# Nanobody variants against bacterial ribosomal protein bL17

The target was the bacterial large ribosomal subunit protein bL17.

Target sequence: MRHKKLKGKLGRNSSHRSSLLANLSISLITHKKIETTHTKAKEVRKYVEKLVTIAKNNNLQAQREVQKVIRNKKASKVLFEEISPKYLERNGGYTRIVKTGFRKGDAASLAIIEFVE

Starting nanobody, numbered sequentially along its chain: EVQLLESGGGEVQPGGSLRLSCAASGFTLGLYTMSWYRQAPGKQREWVSTILYFGAKLYAESVKGRFTISRDNAKNTLYLQMSSLRAEDTAVYYCAKLIDGNGRIRRPEAYDYWGQGTLVTVKP

The two are predicted to dock like this:
Amino acid sequence: MRHKKLKGKLGRNSSHRSSLLANLSISLITHKKIETTHTKAKEVRKYVEKLVTIAKNNNLQAQREVQKVIRNKKASKVLFEEISPKYLERNGGYTRIVKTGFRKGDAASLAIIEFVE
Amino acid sequence: EVQLLESGGGEVQPGGSLRLSCAASGFTLGLYTMSWYRQAPGKQREWVSTILYFGAKLYAESVKGRFTISRDNAKNTLYLQMSSLRAEDTAVYYCAKLIDGNGRIRRPEAYDYWGQGTLVTVKP
């Protein structure tokens, strides 16, 4: 059974984790493809696919909502002008994750996340 | 009151060019997603081109590379520059305003205002 409650510690670290996810999401939006750990790719996918869905509304409210989440004007512009218009006829499934191997040392699973065509 | 008025239609030889205009009143055109549709005799309205609120330009495959959508916010006017015209481009052309926040640009039901249309005839 999945637990719903948070123990509070995520709240105090949320700005660090939000900054990490925001930076990875900006990189994915800007470059259309990034390599990271498989765990981080799954987190970034959820974050970025929500942003694409918001951006598909393509209006002032959507622009404001995205800018609250990613405070990078260039990435926001790419999201609205290059990425979301490709997916207007589609609900979700905008990205894919491909496992690419393991990192030495800690054996973390590596993956590529990229926008689908 | 929202109004859309198309102009610039006419007769043209194959390979020719026309520029269509759509003058908008009652709203600020540059704040909304706008589209061109066309309807040939006996056919359903067909999506031609869209300019999104943020400025991305989208085209039906049949017109890509030949038509260019644009807008002039100072004149509150939408344009369609048509070149390399063919007989199958013969139709009444309509501009339309998308319902705000609706992303289904290729569905005529997603548009709340339409112009009266302007006829384009490309001679055989």

All structures and outcomes reported here were predicted by a structural model and, though plausible, were not verified by experiment.

## G103W and R106Y

The first candidate placed two aromatic residues in the binder's CDR3, where G103 had grazed target K56 and L88, and R106 had grazed target E89. It ranked lower than the starting design, which remained the parent, the design on which further edits were made. No reliable pose emerged, so contacts could not explain the decline.

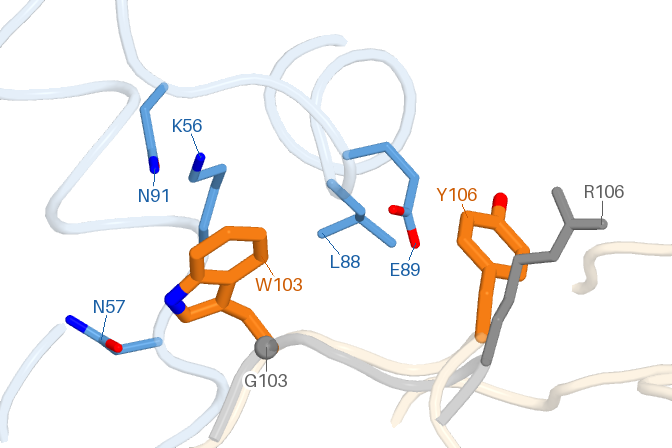
G103W and R106Y near target K56, L88 and E89, with old side chains in gray, new ones in orange and target residues in blue. Dashes in these pictures mark polar contacts in a single prediction; the text counts only contacts that most of the models share.

## L52T and F54L

In CDR2, L52 rested against target N58 and P85, while F54 lay against target N58, Q63 and F80 and made a backbone hydrogen bond to N58. With L52T and F54L, the candidate came out far behind in the prediction and could not be placed with confidence. The shorter, more polar threonine may have covered the target's proline poorly, although the two edits were not separated.

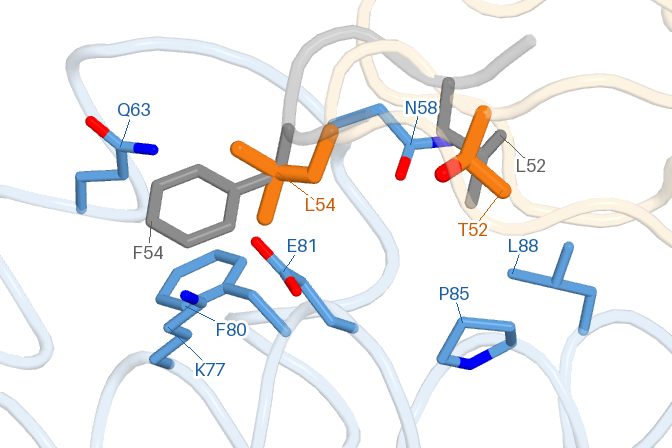
L52T and F54L beside target N58, Q63, F80 and P85.

## Y53L and L58H

Y53L replaced a binder tyrosine that touched target N58, N59 and L60 and formed a backbone hydrogen bond to N58; L58H replaced a leucine lying on target P85. The result was far inferior by the score, with an uncertain binding mode. Losing either the broad aromatic ring or the nonpolar cover for the proline could have been responsible.

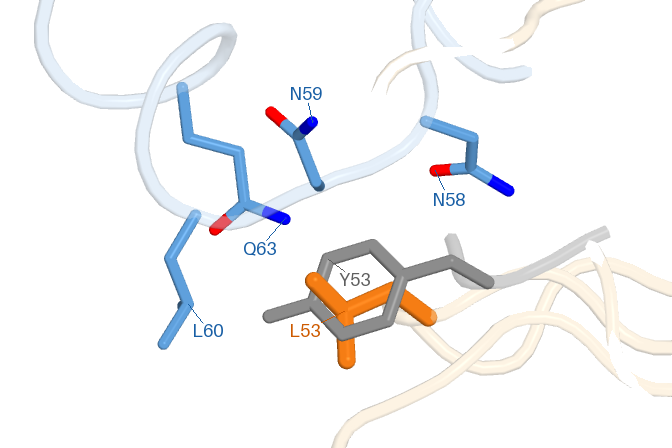
Y53L with target N58, N59, L60 and Q63.

## F54A

F54A alone removed the binder ring that had contacted target N58, Q63 and F80. This candidate was expected to be a much stronger binder and became the parent. A54 kept the backbone hydrogen bond to N58 and still touched F80, while the neighboring binder residue Y53 now lay against Q63 and hydrogen-bonded to it. The phenyl ring had probably crowded the site, and a methyl group left room for the tyrosine to reach a polar partner.

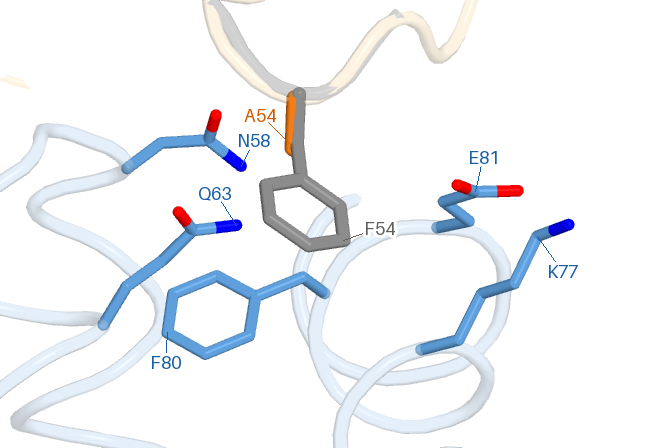
F54A among target N58, Q63, F80 and E81.

## L52N

L52N exchanged the binder leucine on target N58 and P85 for a polar residue of similar size. The candidate ranked far below its new parent, and its pose was unresolved. As the only edit, it suggested that this position needed nonpolar surface: an amide is costly to strip of water, and a proline ring offers no hydrogen bond in return.

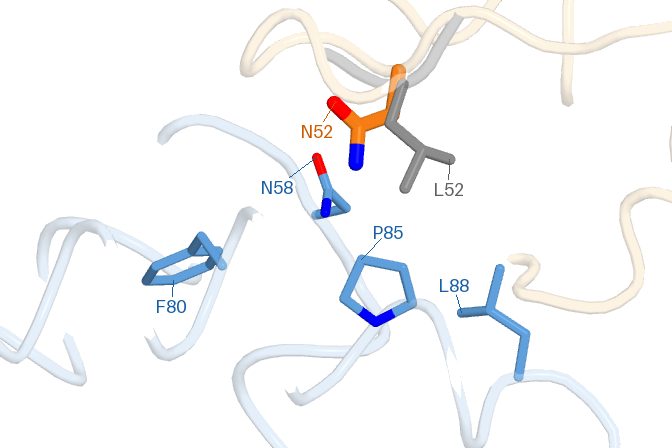
L52N laid onto the parent's pose, near target N58, F80, P85 and L88.

## A56V

Binder A56, which in this parent sat against target E81 and P85, was enlarged to valine. The prediction put the candidate behind. V56 touched the same residues, but binder Y53 lost its hydrogen bond to target Q63, and binder L58 came away from P85. The branched side chain seemed to act as a wedge, keeping its own contacts at the expense of those around it.

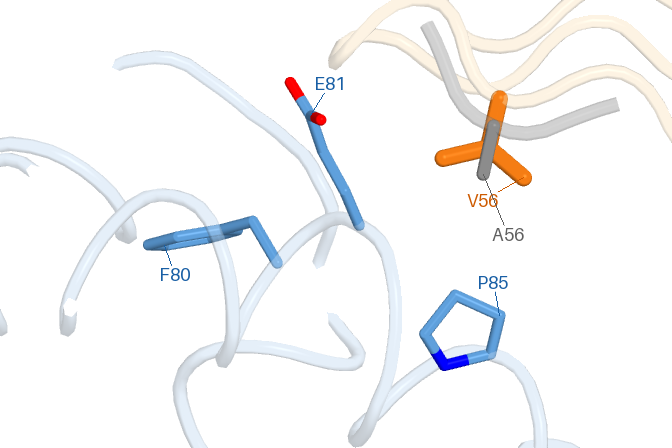
A56V facing target F80, E81 and P85.

## G103Y and R104F

G103Y and R104F altered adjacent CDR3 residues, a glycine that brushed target K56 and L88 and an arginine with no lasting target contact. A much weaker binder was predicted, and no dependable arrangement of the complex was found. Neighboring rings may have disturbed the shape of the loop, but there were no contacts to support that reading.

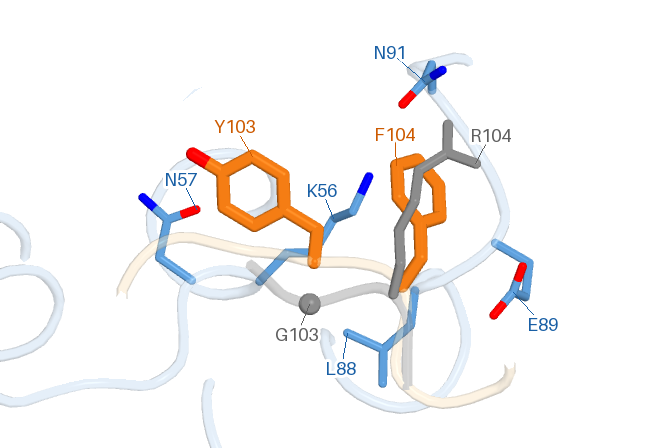
G103Y and R104F superposed on the parent's pose, with target K56, N57, L88 and E89.

## Y53I and A54L

Y53I and A54L changed the CDR2 residues that made backbone hydrogen bonds to target N58. The tyrosine also spanned target N58, N59, L60 and Q63, and the alanine met target F80. This pair came out far behind the parent, without a trustworthy pose. Isoleucine could not supply the tyrosine's hydrogen bond to Q63, and leucine may have brought back the crowding at position 54.

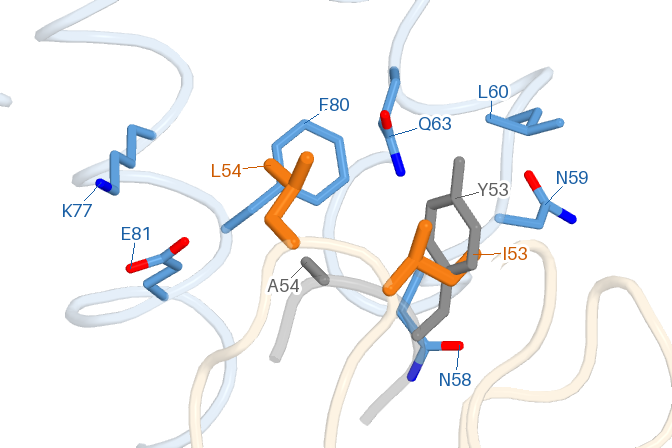
Y53I and A54L alongside target N58, N59, L60, Q63 and F80.

## D100H and G103V

In the parent's CDR3, D100 hydrogen-bonded to target N59, and G103 lay at the edge of target K56 and L88. Introducing D100H and G103V gave a candidate that was inferior by the score. H100 touched N59 without the hydrogen bond, and V103 settled against K56. The lost polar interaction plausibly outweighed the added packing, though valine could also have strained the loop.

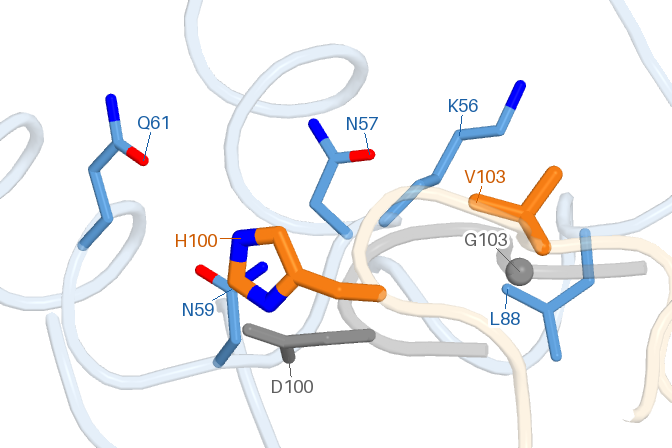
D100H and G103V near target K56, N57, N59 and L88.

## G103R and R106T

G103R put a long, charged side chain where the binder had only skimmed target K56 and L88, and R106T shortened a residue in marginal contact with target E89. The candidate ranked higher, and both edits were carried forward.

R103 lay along K56 and hydrogen-bonded to target N57 and the backbone of target T53, whereas T106 still only grazed E89. These bonds apparently compensated for bringing arginine close to the positive charge of K56. The contacts pointed to R103, but neither edit was tested alone.

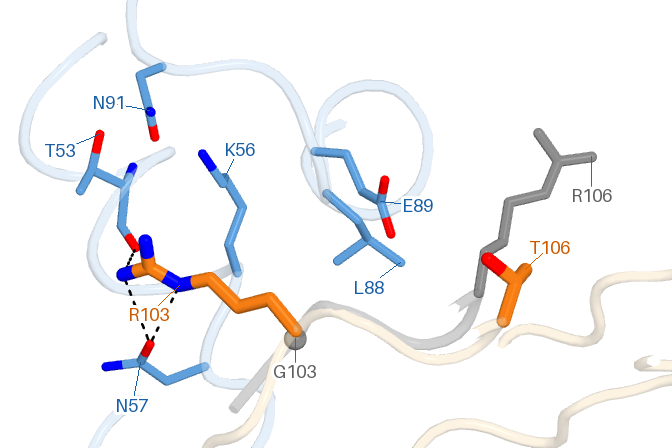
G103R and R106T with target T53, K56, N57 and E89.

## D100Y and G101T

Binder D100 now both pressed against target N59 and hydrogen-bonded to it, while G101 lightly touched target N57 and N59. D100Y with G101T was expected to be a far weaker binder. The model settled on no convincing pose. Tyrosine may have been too large to reproduce the aspartate's short polar contact, or the loop may have needed the flexibility of glycine.

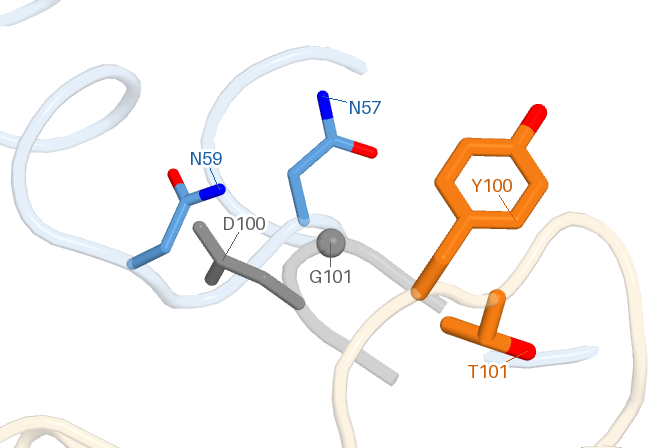
D100Y and G101T overlaid on the parent's pose beside target N57 and N59.

## T33S and N102S

Serine replaced both T33 in CDR1, which just reached target N58, and N102 in CDR3, which had no consistent partner on the target. This candidate came out ahead in the prediction and took over as parent. S33 remained in faint contact with N58, S102 brushed target N57, and binder A56 regained its packing against target P85. Such small changes did not clearly explain the gain, though smaller side chains may have let the loops settle more closely.

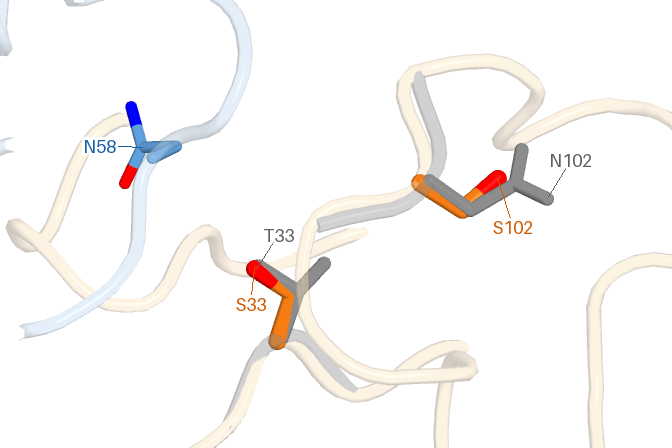
T33S and N102S shown with target N58.

## A54V and G101S

A54V enlarged the binder alanine that touched target F80 and made a backbone hydrogen bond to target N58; G101S added a side chain at the fringe of target N57 and N59. The candidate ranked far lower.

V54 still met F80 and S101 rested on N57, but binder positions 53 and 54 both lost their backbone bonds to N58. Binder A56 also stopped packing against target P85, as did D100 against N59. Branching close to the backbone at position 54 may have displaced CDR2, although the serine could have contributed.

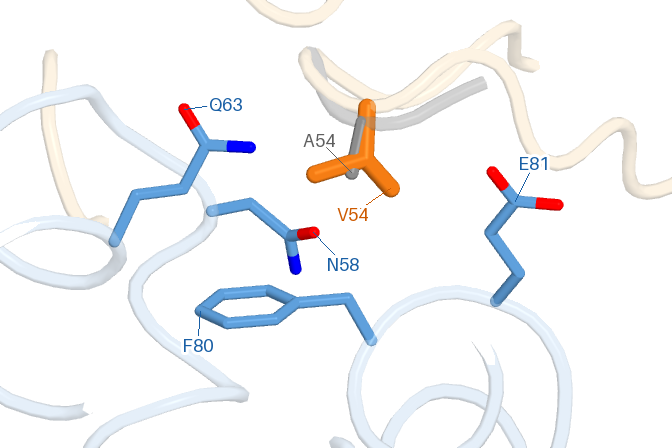
A54V among target N58, Q63, F80 and E81.

## A56I and R103Y

A56I changed the binder alanine against target E81 and P85, and R103Y removed the arginine that engaged target T53, K56 and N57. By the score, the result was far inferior.

Y103 touched target K56 and L88 and hydrogen-bonded to N91, and binder T106 gained a hydrogen bond to target E89. In CDR2, however, I56 kept only E81, Y53 lost its bond to target Q63, and A54 left target F80. As with A56V, bulk at position 56 probably unseated this loop, and the new CDR3 contacts did not appear to repay the losses.

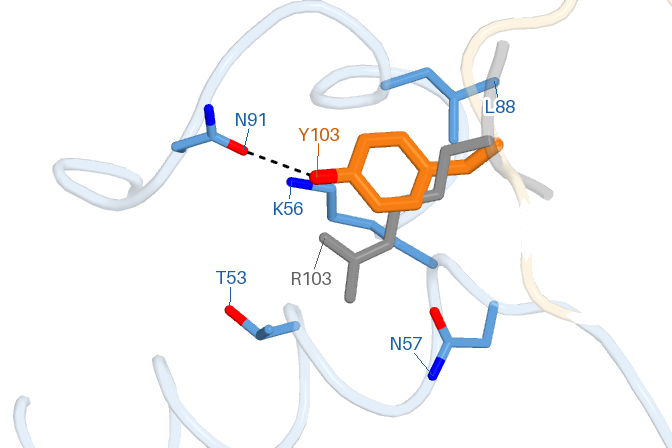
R103Y near target T53, K56, N57, L88 and N91.

## Y53I and R103G

Y53I took away the binder ring spanning target N58, N59, L60 and Q63, while R103G restored glycine in place of the arginine bonded to target T53 and N57. The prediction left this candidate far behind, with its placement in doubt. Removing hydrogen-bonding side chains from both loops at once was the likely cause, but the share of each edit remained unknown.

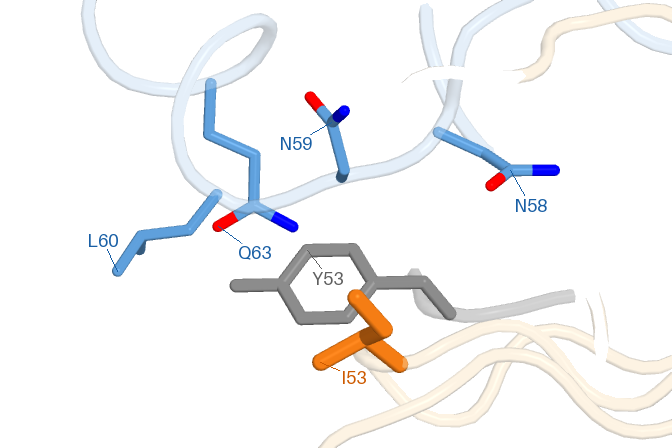
Y53I beside target N58, N59, L60 and Q63.

## S33G and L52V

Two binder residues were shortened: S33, in glancing contact with target N58, became glycine, and L52, against target N58 and P85, became valine. The candidate was expected to bind much more weakly. G33 made no persistent contact, and V52 retained N58 but no longer reached P85. Taken with L52N, this suggested that position 52 needed length as well as nonpolar character, although the glycine may also have loosened CDR1.

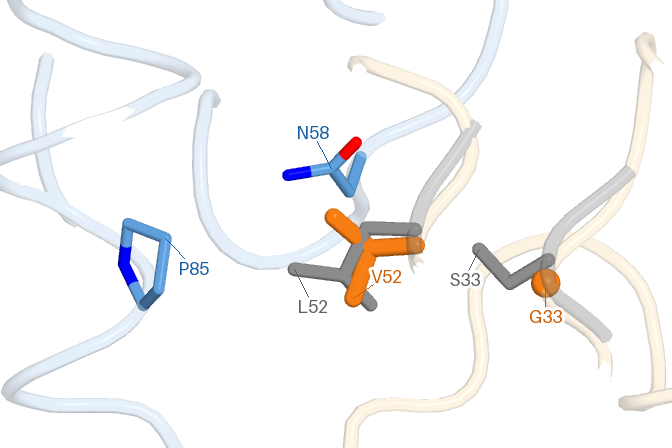
S33G and L52V with target N58 and P85.

## Y53H and A54Y

Y53H put a smaller ring at the binder position covering target N58, N59, L60 and Q63, and A54Y put a large one where alanine met target F80. Together they ranked far lower than the parent.

H53 touched only N59, while Y54 spread over target Q63, K77, F80 and E81. The backbone hydrogen bonds to N58 disappeared, and binder D100 lost its hold on N59. The broader packing at position 54 seemed a poor substitute for a close backbone fit.

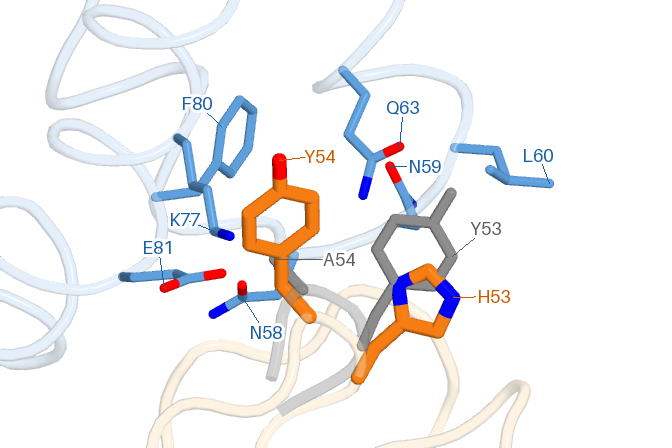
Y53H and A54Y among target N58, N59, Q63, K77, F80 and E81.

## The final design and what the predictions favored

The best design was the parent established by T33S and N102S, which also carried F54A, G103R and R106T. It ranked far higher than the starting nanobody, and its interface was predicted with confidence.

Final sequence: EVQLLESGGGEVQPGGSLRLSCAASGFTLGLYSMSWYRQAPGKQREWVSTILYAGAKLYAESVKGRFTISRDNAKNTLYLQMSSLRAEDTAVYYCAKLIDGSRRITRPEAYDYWGQGTLVTVKP

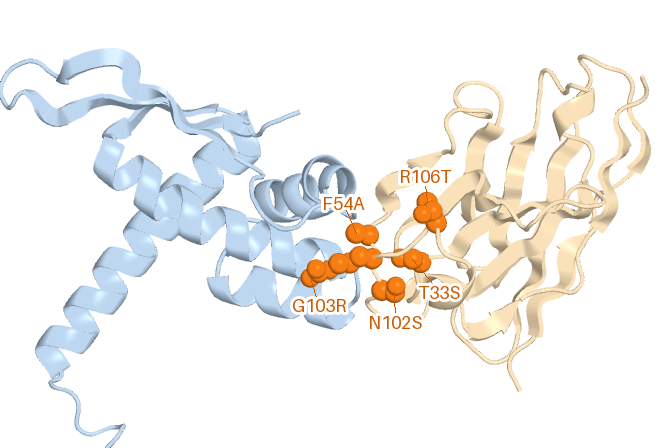
The whole final complex, with the target in pale blue, the binder in pale orange and side chains that differ from the start as orange spheres.

The predictions favored a CDR2 seated closely enough for positions 53 and 54 to form backbone hydrogen bonds with target N58. Tyrosine suited position 53, where it covered target N58 to L60 and bonded to Q63. Alanine suited positions 54 and 56, facing target F80, E81 and P85, and leucines at 52 and 58 gave P85 nonpolar cover. The preferences at 52, 54 and 56 were the best supported, because single edits tested them.

In CDR3, the favored arrangement had aspartate at 100 bonding to target N59, arginine at 103 reaching target T53 and N57, and the unvaried I105 against target L88. Serines at binder positions 33 and 102, glycine at 101 and threonine at 106 lay at the margins.

The predictions argued against shortening binder L52 or making it polar, and against enlarging A54 or A56. Less directly, through paired edits, they also disfavored replacing Y53, D100 or G101, or putting an aromatic ring at 103. A larger side chain's own contacts were a poor guide to its value when hydrogen bonds elsewhere in the interface were lost.